The target is a DUF2250 domain-containing protein from Ignisphaera aggregans: MSSKSKIISNVMAYVKDEELKSKLENLTPEEVKVLEYFIQNVSVGAIVAVRELKSLYRVEDPRHVIRRLIEKGLLEQGYGNYSLAKSLREALLSILLASKV

The starting binder is a nanobody of 117 residues: EVQLVESGGGLVQPGGSLRLSCVGSGRNFIFSSMGWYRQAPGQEPEFLARISPTGSTRYADSVKGRFTISRDLAKSTVYLQMDYLKPEDTAVYYCNAINILSGDEAWGQGTQVTVSS

The predicted pose of the binder on its target:
Amino acid sequence: MSSKSKIISNVMAYVKDEELKSKLENLTPEEVKVLEYFIQNVSVGAIVAVRELKSLYRVEDPRHVIRRLIEKGLLEQGYGNYSLAKSLREALLSILLASKV
Amino acid sequence: EVQLVESGGGLVQPGGSLRLSCVGSGRNFIFSSMGWYRQAPGQEPEFLARISPTGSTRYADSVKGRFTISRDLAKSTVYLQMDYLKPEDTAVYYCNAINILSGDEAWGQGTQVTVSS
């Protein structure tokens, strides 16, 4: 495990793609922070995401970290926003459908 | 971090009804399992009801048929409708959230419900 993230570990249990799992296991601490943010928020406007990552999560250069996560296939860039990659969104849906009271 | 605020408590006569509300802050409220507990003085907390992120519910036997949990995701709010209230329902009622992604748990400050003739 590249980090001690409970959130990422829970999501990874529902990821089927072994190459993607490997990338999730080899994240830097800043990449973990940014990915956790997007796992919990899914899709966020680019200006808002950068502002919040800087001010609330204390990520020095959020755009750089986001770009690296996009290159790894963990995030996607849309029209004025950043989003969690499709395979990770599918993992989140699986978690929701499996949840019990 | 999720913050929870309960409201709707108060004084009610036996046989009456109250609706408690719990408003949650935070963007990831849709990933929260929400529950209600109560505690009377000198007693351990008692589980009452829980609702999953997808809307499945579970109730303690002591309140089944009288209490109903529901949620409004758009308002980040969970409700506890309490009907046919009895003096033994007198307690402080607490809202609870468990984030199903992180396992993190949050509690509200509680709201007093008093059922008295």

The site takes in the target's helical residues Lys6, Ile7, Asn10, Tyr37, Ile39, Gln40, Asn41, Val48, Glu52, Leu92 and Ile95 to Leu97, with Val44 on a strand and Val42 and Ser99 to Val101 in loops. Nothing here has been assayed; all structures and effects on binding are computed. Numbering runs sequentially along each chain, without an antibody scheme. Every mutant is made from the best binder so far, the incumbent, and compared with it.

True or false: p.Pro53Ile in CDR2 with p.Leu101Val in CDR3 would favor binding over the starting design? False; the pair is predicted to disfavor it. One substitution removes a rigid ring and the other shortens a hydrophobic side chain. Neither design can be placed reliably on the target, so contacts cannot explain the difference. The starting design stays.

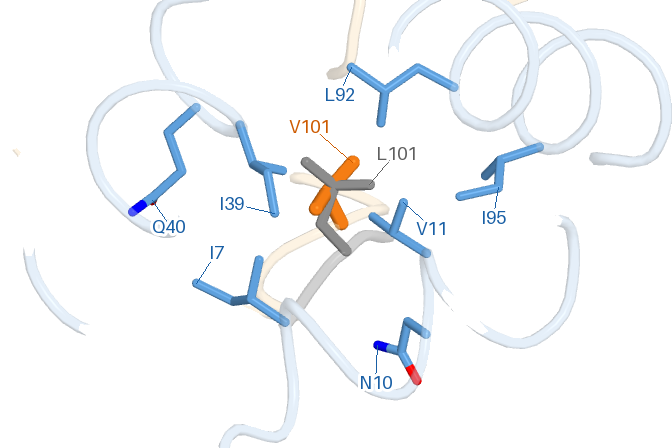
The binder's p.Leu101Val is shown with the old side chain gray, the new one orange, and target residues, including Ile7, Leu92 and Ile95, blue. Each close-up shows one of several predicted models, with close polar atoms joined by dashes; the text counts only contacts that most of the models share.

Can you tell me whether p.Phe31Val in CDR1 with p.Ser52Pro in CDR2 improves affinity? Yes, predicted affinity improves, and both are carried forward. A credible bound arrangement now emerges, with the binder's Val31 against target Gln40 and its Pro52 grazing target Val101. The smaller valine may fit more easily, or proline may steady CDR2, but we cannot divide the credit.

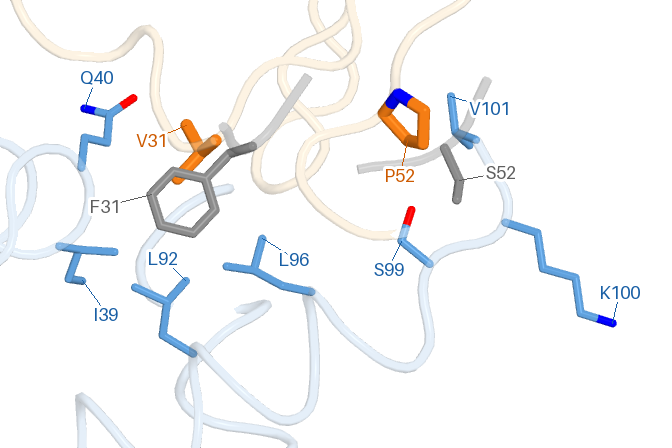
The substitutions p.Phe31Val and p.Ser52Pro appear with target residues including Gln40, Leu96 and Val101.

How should p.Leu101Thr, in CDR3, rank against the incumbent? Below it in predicted binding, so leucine stays. The binder's Leu101 nestles among target Ile7, Leu92 and Ile95, while its backbone hydrogen-bonds to target Asn10. With threonine, the placement becomes uncertain. A shorter, polar side chain probably covers this hydrophobic patch poorly.

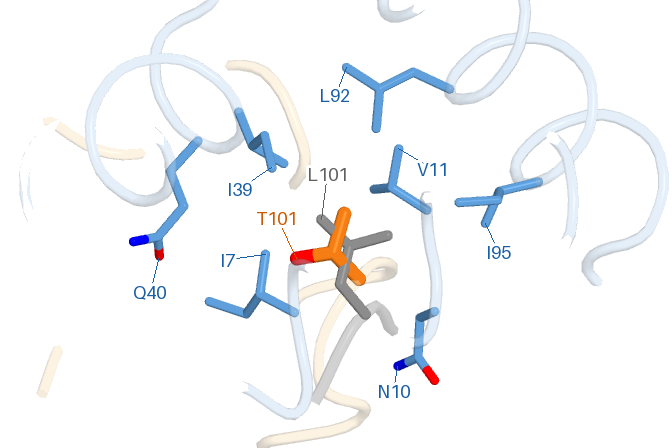
Target Ile7, Asn10, Leu92 and Ile95 are among the residues around p.Leu101Thr.

True or false: p.Ser33Ile in CDR1 with p.Ile98Val in CDR3 would favor binding? False; modelled binding weakens, and neither is kept. Both original residues rest against target Val101, and the binder's Ser33 also hydrogen-bonds to that residue's backbone. The mutant has no dependable pose. Isoleucine lacks serine's hydroxyl and valine has less reach than isoleucine, so either change could be responsible.

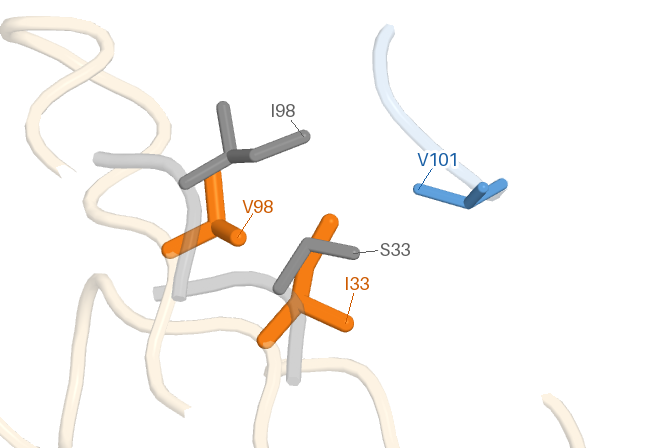
Target Val101 is drawn with p.Ser33Ile and p.Ile98Val.

Does affinity improve if p.Ile98Val is paired with p.Pro53Leu in CDR2? No, predicted affinity drops sharply, and the incumbent stands. There, the binder's Pro53 lies against target Leu96 and its Ile98 against target Val101, whereas the mutant cannot be positioned with confidence. Leucine is hydrophobic too, but it may not hold the loop in the shape that proline does.

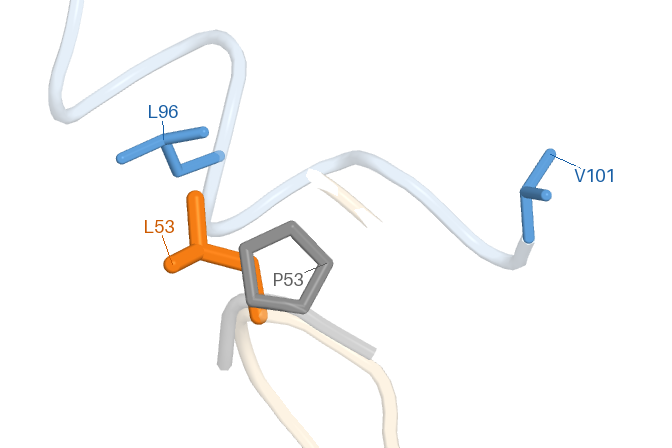
With the mutant laid onto the earlier design's pose, p.Pro53Leu is shown near target Leu96 and Val101.

Where would you rank p.Arg58Gln in CDR2 combined with p.Ile98Val? Far below the incumbent in computed binding, so we leave it behind. The binder's Arg58 only brushes target Lys100, and the mutant yields no trustworthy complex to compare. Trimming the binder's Ile98 beside target Val101 is common to three weaker mutants, which makes it suspect, though none isolates it.

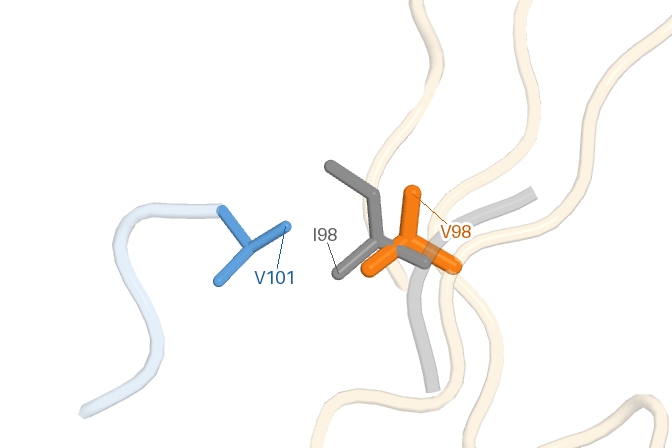
The substitution p.Ile98Val is shown beside target Val101.

True or false: p.Asn28Leu with p.Ile30Asp, both in CDR1, would favor binding? False; they are predicted to disfavor it strongly and are dropped. The incumbent's Asn28 leans on target Gln40, which its Ile30 just reaches. How the mutant sits is unclear. Bringing aspartate's charge to the interface without a partner could be costly, although the leucine may contribute.

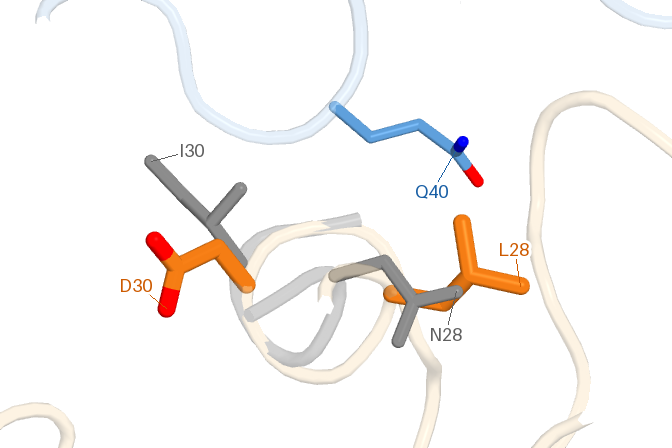
Target Gln40 appears with p.Ile30Asp and p.Asn28Leu, the mutant being laid onto the earlier design's pose.

Would you tell me whether p.Asn28Ile alone, in CDR1, improves affinity? Yes, modelled affinity rises, making this the incumbent. Unlike the asparagine, which met target Gln40, the binder's Ile28 has no lasting contact. Elsewhere, binder Val31 gains target Leu92 and Leu96, binder Ser102 gains target Ile7, and binder Arg27 loses its packing against target Asn41. The benefit seems indirect, perhaps because the branched side chain reshapes the loop.

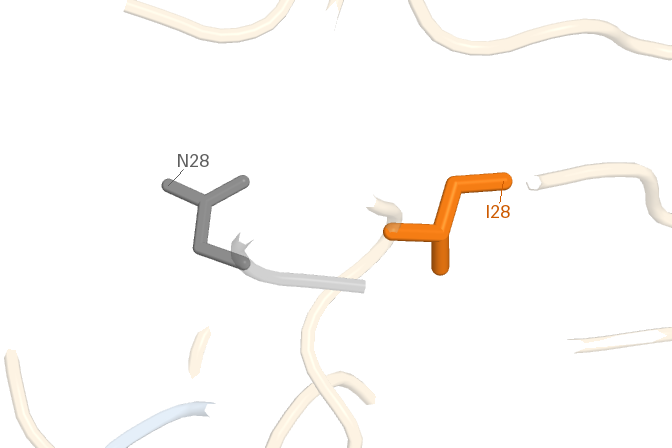
The old binder is laid onto the new pose to show p.Asn28Ile, with no target residue close enough to draw.

How should p.Ser32Arg in CDR1 with p.Ser56Arg in CDR2 be ranked? Far above the incumbent in predicted binding, and both are carried forward. Neither serine had a persistent target contact; now the binder's Arg32 skims target Gln40, while its Arg56 still has none. Binder Arg27 gains a hydrogen bond to target Tyr37 but loses packing against target Glu52, and binder Val31 lets go of target Leu92 and Leu96. CDR1 may settle more favorably, but these contacts hardly explain so large a gain.

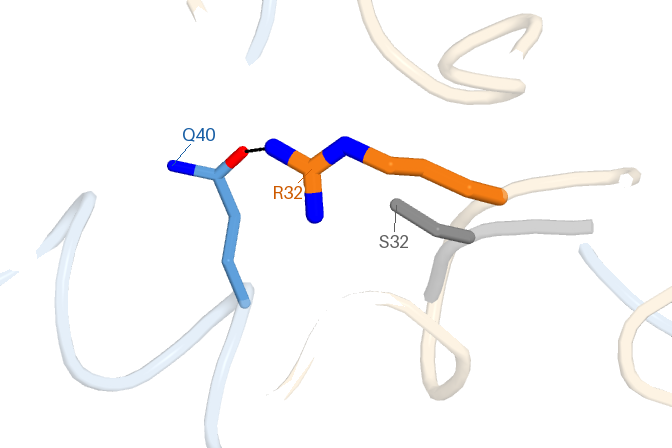
The substitution p.Ser32Arg is drawn beside target Gln40.

True or false: p.Ser33Lys in CDR1 with p.Arg50Tyr in CDR2 would favor binding? False; computed binding declines, and the incumbent holds. Lysine gives up serine's hydrogen bond and packing with target Val101 for a glancing touch on target Ser99. Tyrosine trades arginine's faint contact with target Val101 for a hydrogen bond to the backbone of target Lys100. Binder Ile100 also loses target Val101, and the new bond apparently cannot make up for the loosened hold there.

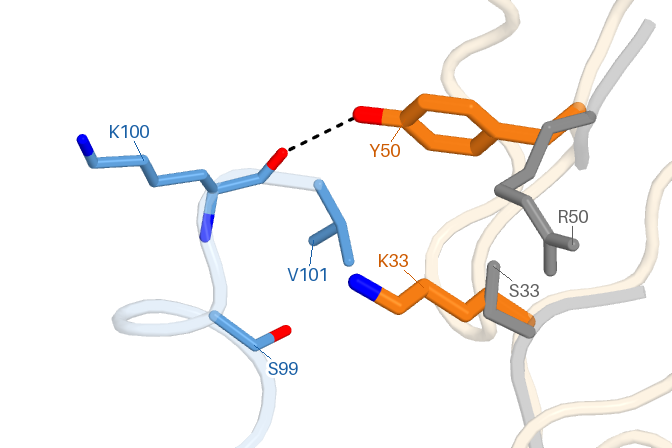
Target Ser99, Lys100 and Val101 accompany p.Ser33Lys and p.Arg50Tyr.

Can anyone say whether p.Ser102Phe, in CDR3, improves affinity? No, predicted affinity falls steeply, so serine stays. Both side chains meet target Ile7, and the mutant even adds contact between binder Thr54 and target Leu96. The contacts do not account for the loss, though a bulky ring might strain the loop.

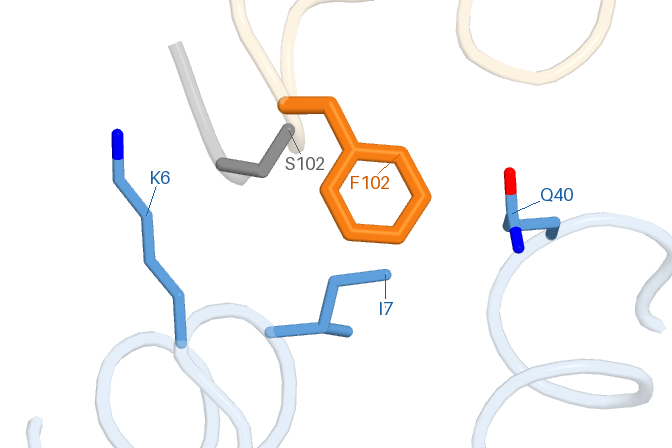
The substitution p.Ser102Phe is shown with target Lys6, Ile7 and Gln40.

Where does p.Thr57Ala, in CDR2, rank? About level with the incumbent in modelled binding, and it is not adopted. Neither residue engages the target steadily, which probably explains why removing threonine's hydroxyl and methyl groups matters so little.

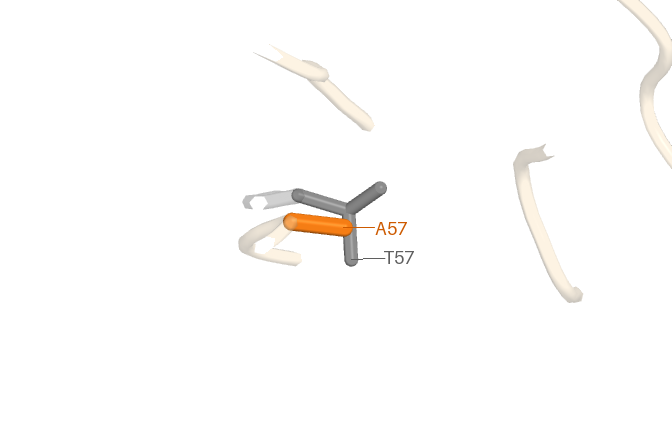
The substitution p.Thr57Ala appears with no target residue near enough to draw.

True or false: p.Asn99Tyr in CDR3 would favor binding? False; it is predicted to weaken binding, and asparagine stays. The binder's Asn99 hydrogen-bonds to target Gln40, whereas tyrosine lies against target Ile7. Binder Val31 gains target Leu92, and the backbone of binder Ser102 bonds to target Lys6, but binder Ile30 loses target Asn41. The compact amide pairing seems worth more than the replacement contacts.

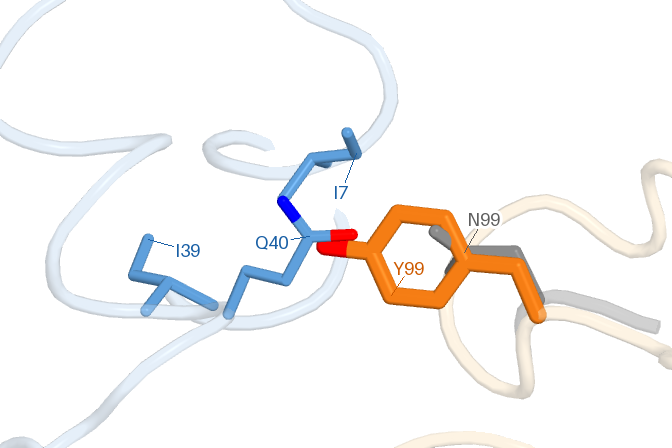
Target Ile7, Ile39 and Gln40 are drawn around p.Asn99Tyr.

Would you expect p.Arg27Ser, in CDR1, to improve affinity? No, computed affinity drops, and arginine is retained. The binder's Arg27 hydrogen-bonds to target Tyr37 and Asn41 and forms a salt bridge with target Glu52. Serine keeps only the bond to Asn41, presumably lacking the reach and charge for the rest.

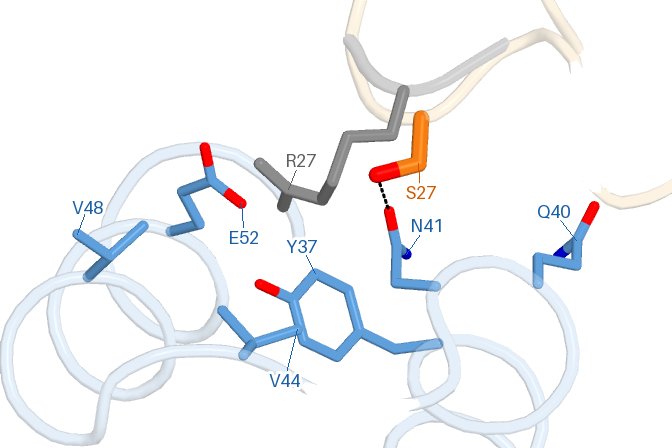
The substitution p.Arg27Ser appears among target residues including Tyr37, Asn41 and Glu52.

How should p.Arg27Leu with p.Ser33Ala, both in CDR1, be ranked? Far below the incumbent in predicted binding, so neither is kept. Leucine loses arginine's polar network and merely grazes target Asn41. Alanine still touches target Val101 but loses the hydrogen bond to its backbone. Closer packing of binder Arg50 against that valine appears to be poor compensation for these polar losses.

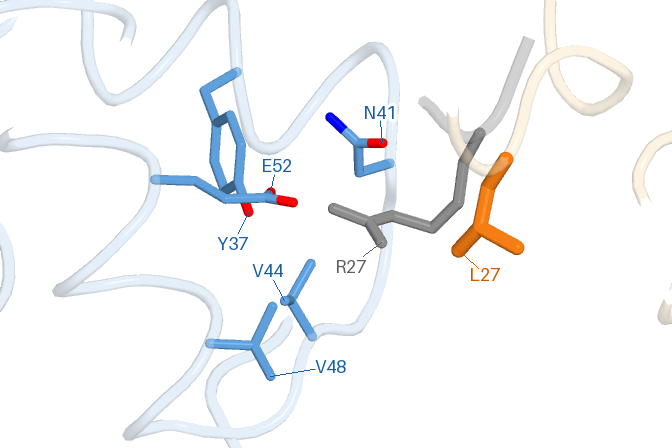
Target Tyr37, Asn41 and Glu52 are among the residues shown with p.Arg27Leu.

True or false: p.Val31His with p.Ser33Ile, both in CDR1, would favor binding? False; modelled binding is much weaker, and the incumbent remains. Histidine puts a larger, polar ring where valine met target Gln40, and isoleucine removes the hydroxyl next to target Val101. Either could disturb the fit, but with no reliable structure for the complex we cannot say which.

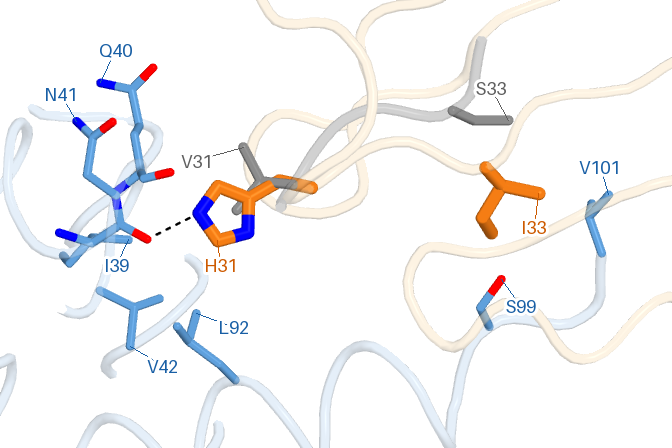
The substitutions p.Val31His and p.Ser33Ile are shown with target residues including Gln40, Asn41 and Val101.

Could you tell me whether p.Arg27Lys with p.Arg32Lys, both in CDR1, improves affinity? No, predicted affinity drops greatly, and both arginines stay. The binder's Lys27 keeps the salt bridge to target Glu52 and rests on target Asn41, but the hydrogen bonds to target Tyr37 and Asn41 vanish. Its Lys32 loses the light touch on target Gln40, and its Ser33 loses packing against target Val101. Since charge is unchanged, arginine's shape and hydrogen-bond donors probably matter at one or both positions.

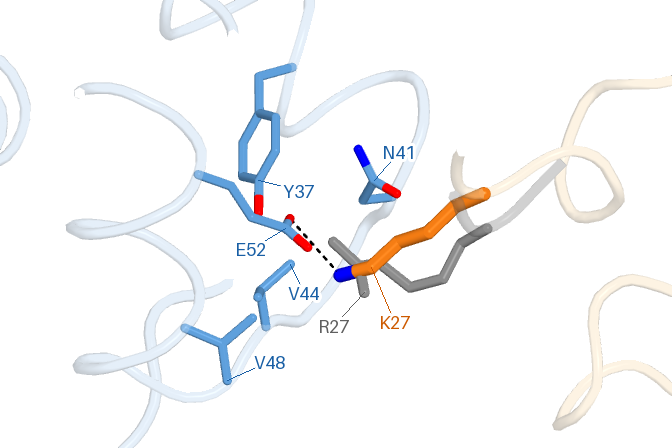
The substitution p.Arg27Lys is drawn with target Tyr37, Asn41, Val44, Val48 and Glu52.

Where would you place p.Asn99Thr with p.Ile100Met, both in CDR3? Far below the incumbent in computed binding, so the pair is set aside. The binder's Asn99 bonds to target Gln40, and its Ile100 fits against target Leu96, Ser99 and Val101; the mutant has no convincing placement. Threonine may be too short for that bond, and flexible methionine may fit less snugly.

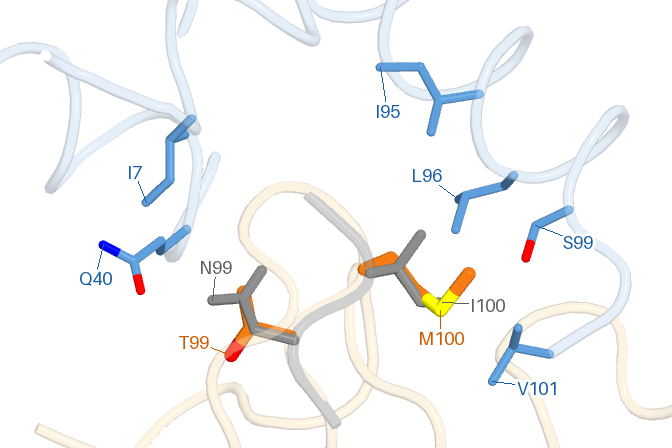
Target Gln40, Leu96, Ser99 and Val101 are among the residues around p.Ile100Met and p.Asn99Thr.

The best design overall carries p.Asn28Ile, p.Phe31Val, p.Ser32Arg, p.Ser52Pro and p.Ser56Arg. It has a confidently modelled interface and is predicted to bind far better than the start.

Its sequence is: EVQLVESGGGLVQPGGSLRLSCVGSGRIFIVRSMGWYRQAPGQEPEFLARIPPTGRTRYADSVKGRFTISRDLAKSTVYLQMDYLKPEDTAVYYCNAINILSGDEAWGQGTQVTVSS

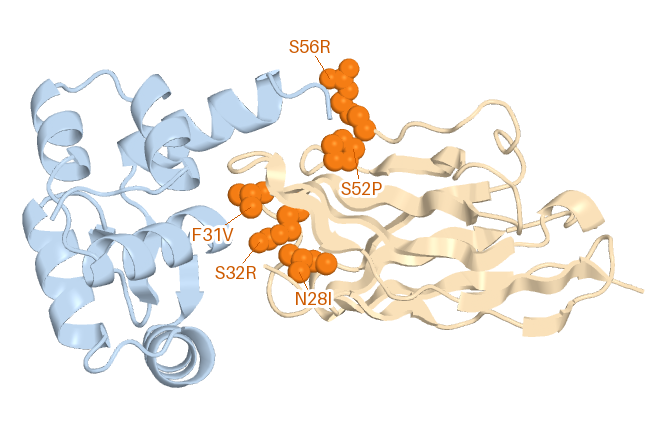
The whole final complex is shown with the target pale blue, the binder pale orange, and side chains that differ from the start as orange spheres.

What, then, does this target want? In the binder's CDR1, the predictions favor arginine at 27 to engage target Tyr37, Asn41 and Glu52, aliphatic residues at 30 and 31 against target Gln40, and a small hydroxyl side chain at 33 for the backbone of target Val101. In CDR2, they favor proline at 53 against target Leu96. In CDR3, they favor an amide at 99 for target Gln40, isoleucine at 100 against target Leu96, Ser99 and Val101, leucine at 101 in the patch of target Ile7, Leu92 and Ile95, and a small residue at 102.

The evidence is cleanest at binder positions 27, 99, 101 and 102, each changed alone; the other preferences rest on contacts and paired substitutions. The predictions also favor keeping the binder's Ile28, its Pro52 alongside Val31, and its Arg32 and Arg56 together, although of these only Val31 makes substantial contact. They disfavor trading the binder's hydrogen bonds for packing alone, putting a short polar residue at 101 or an aromatic ring at 99 or 102, and, less certainly, shortening its Ile98.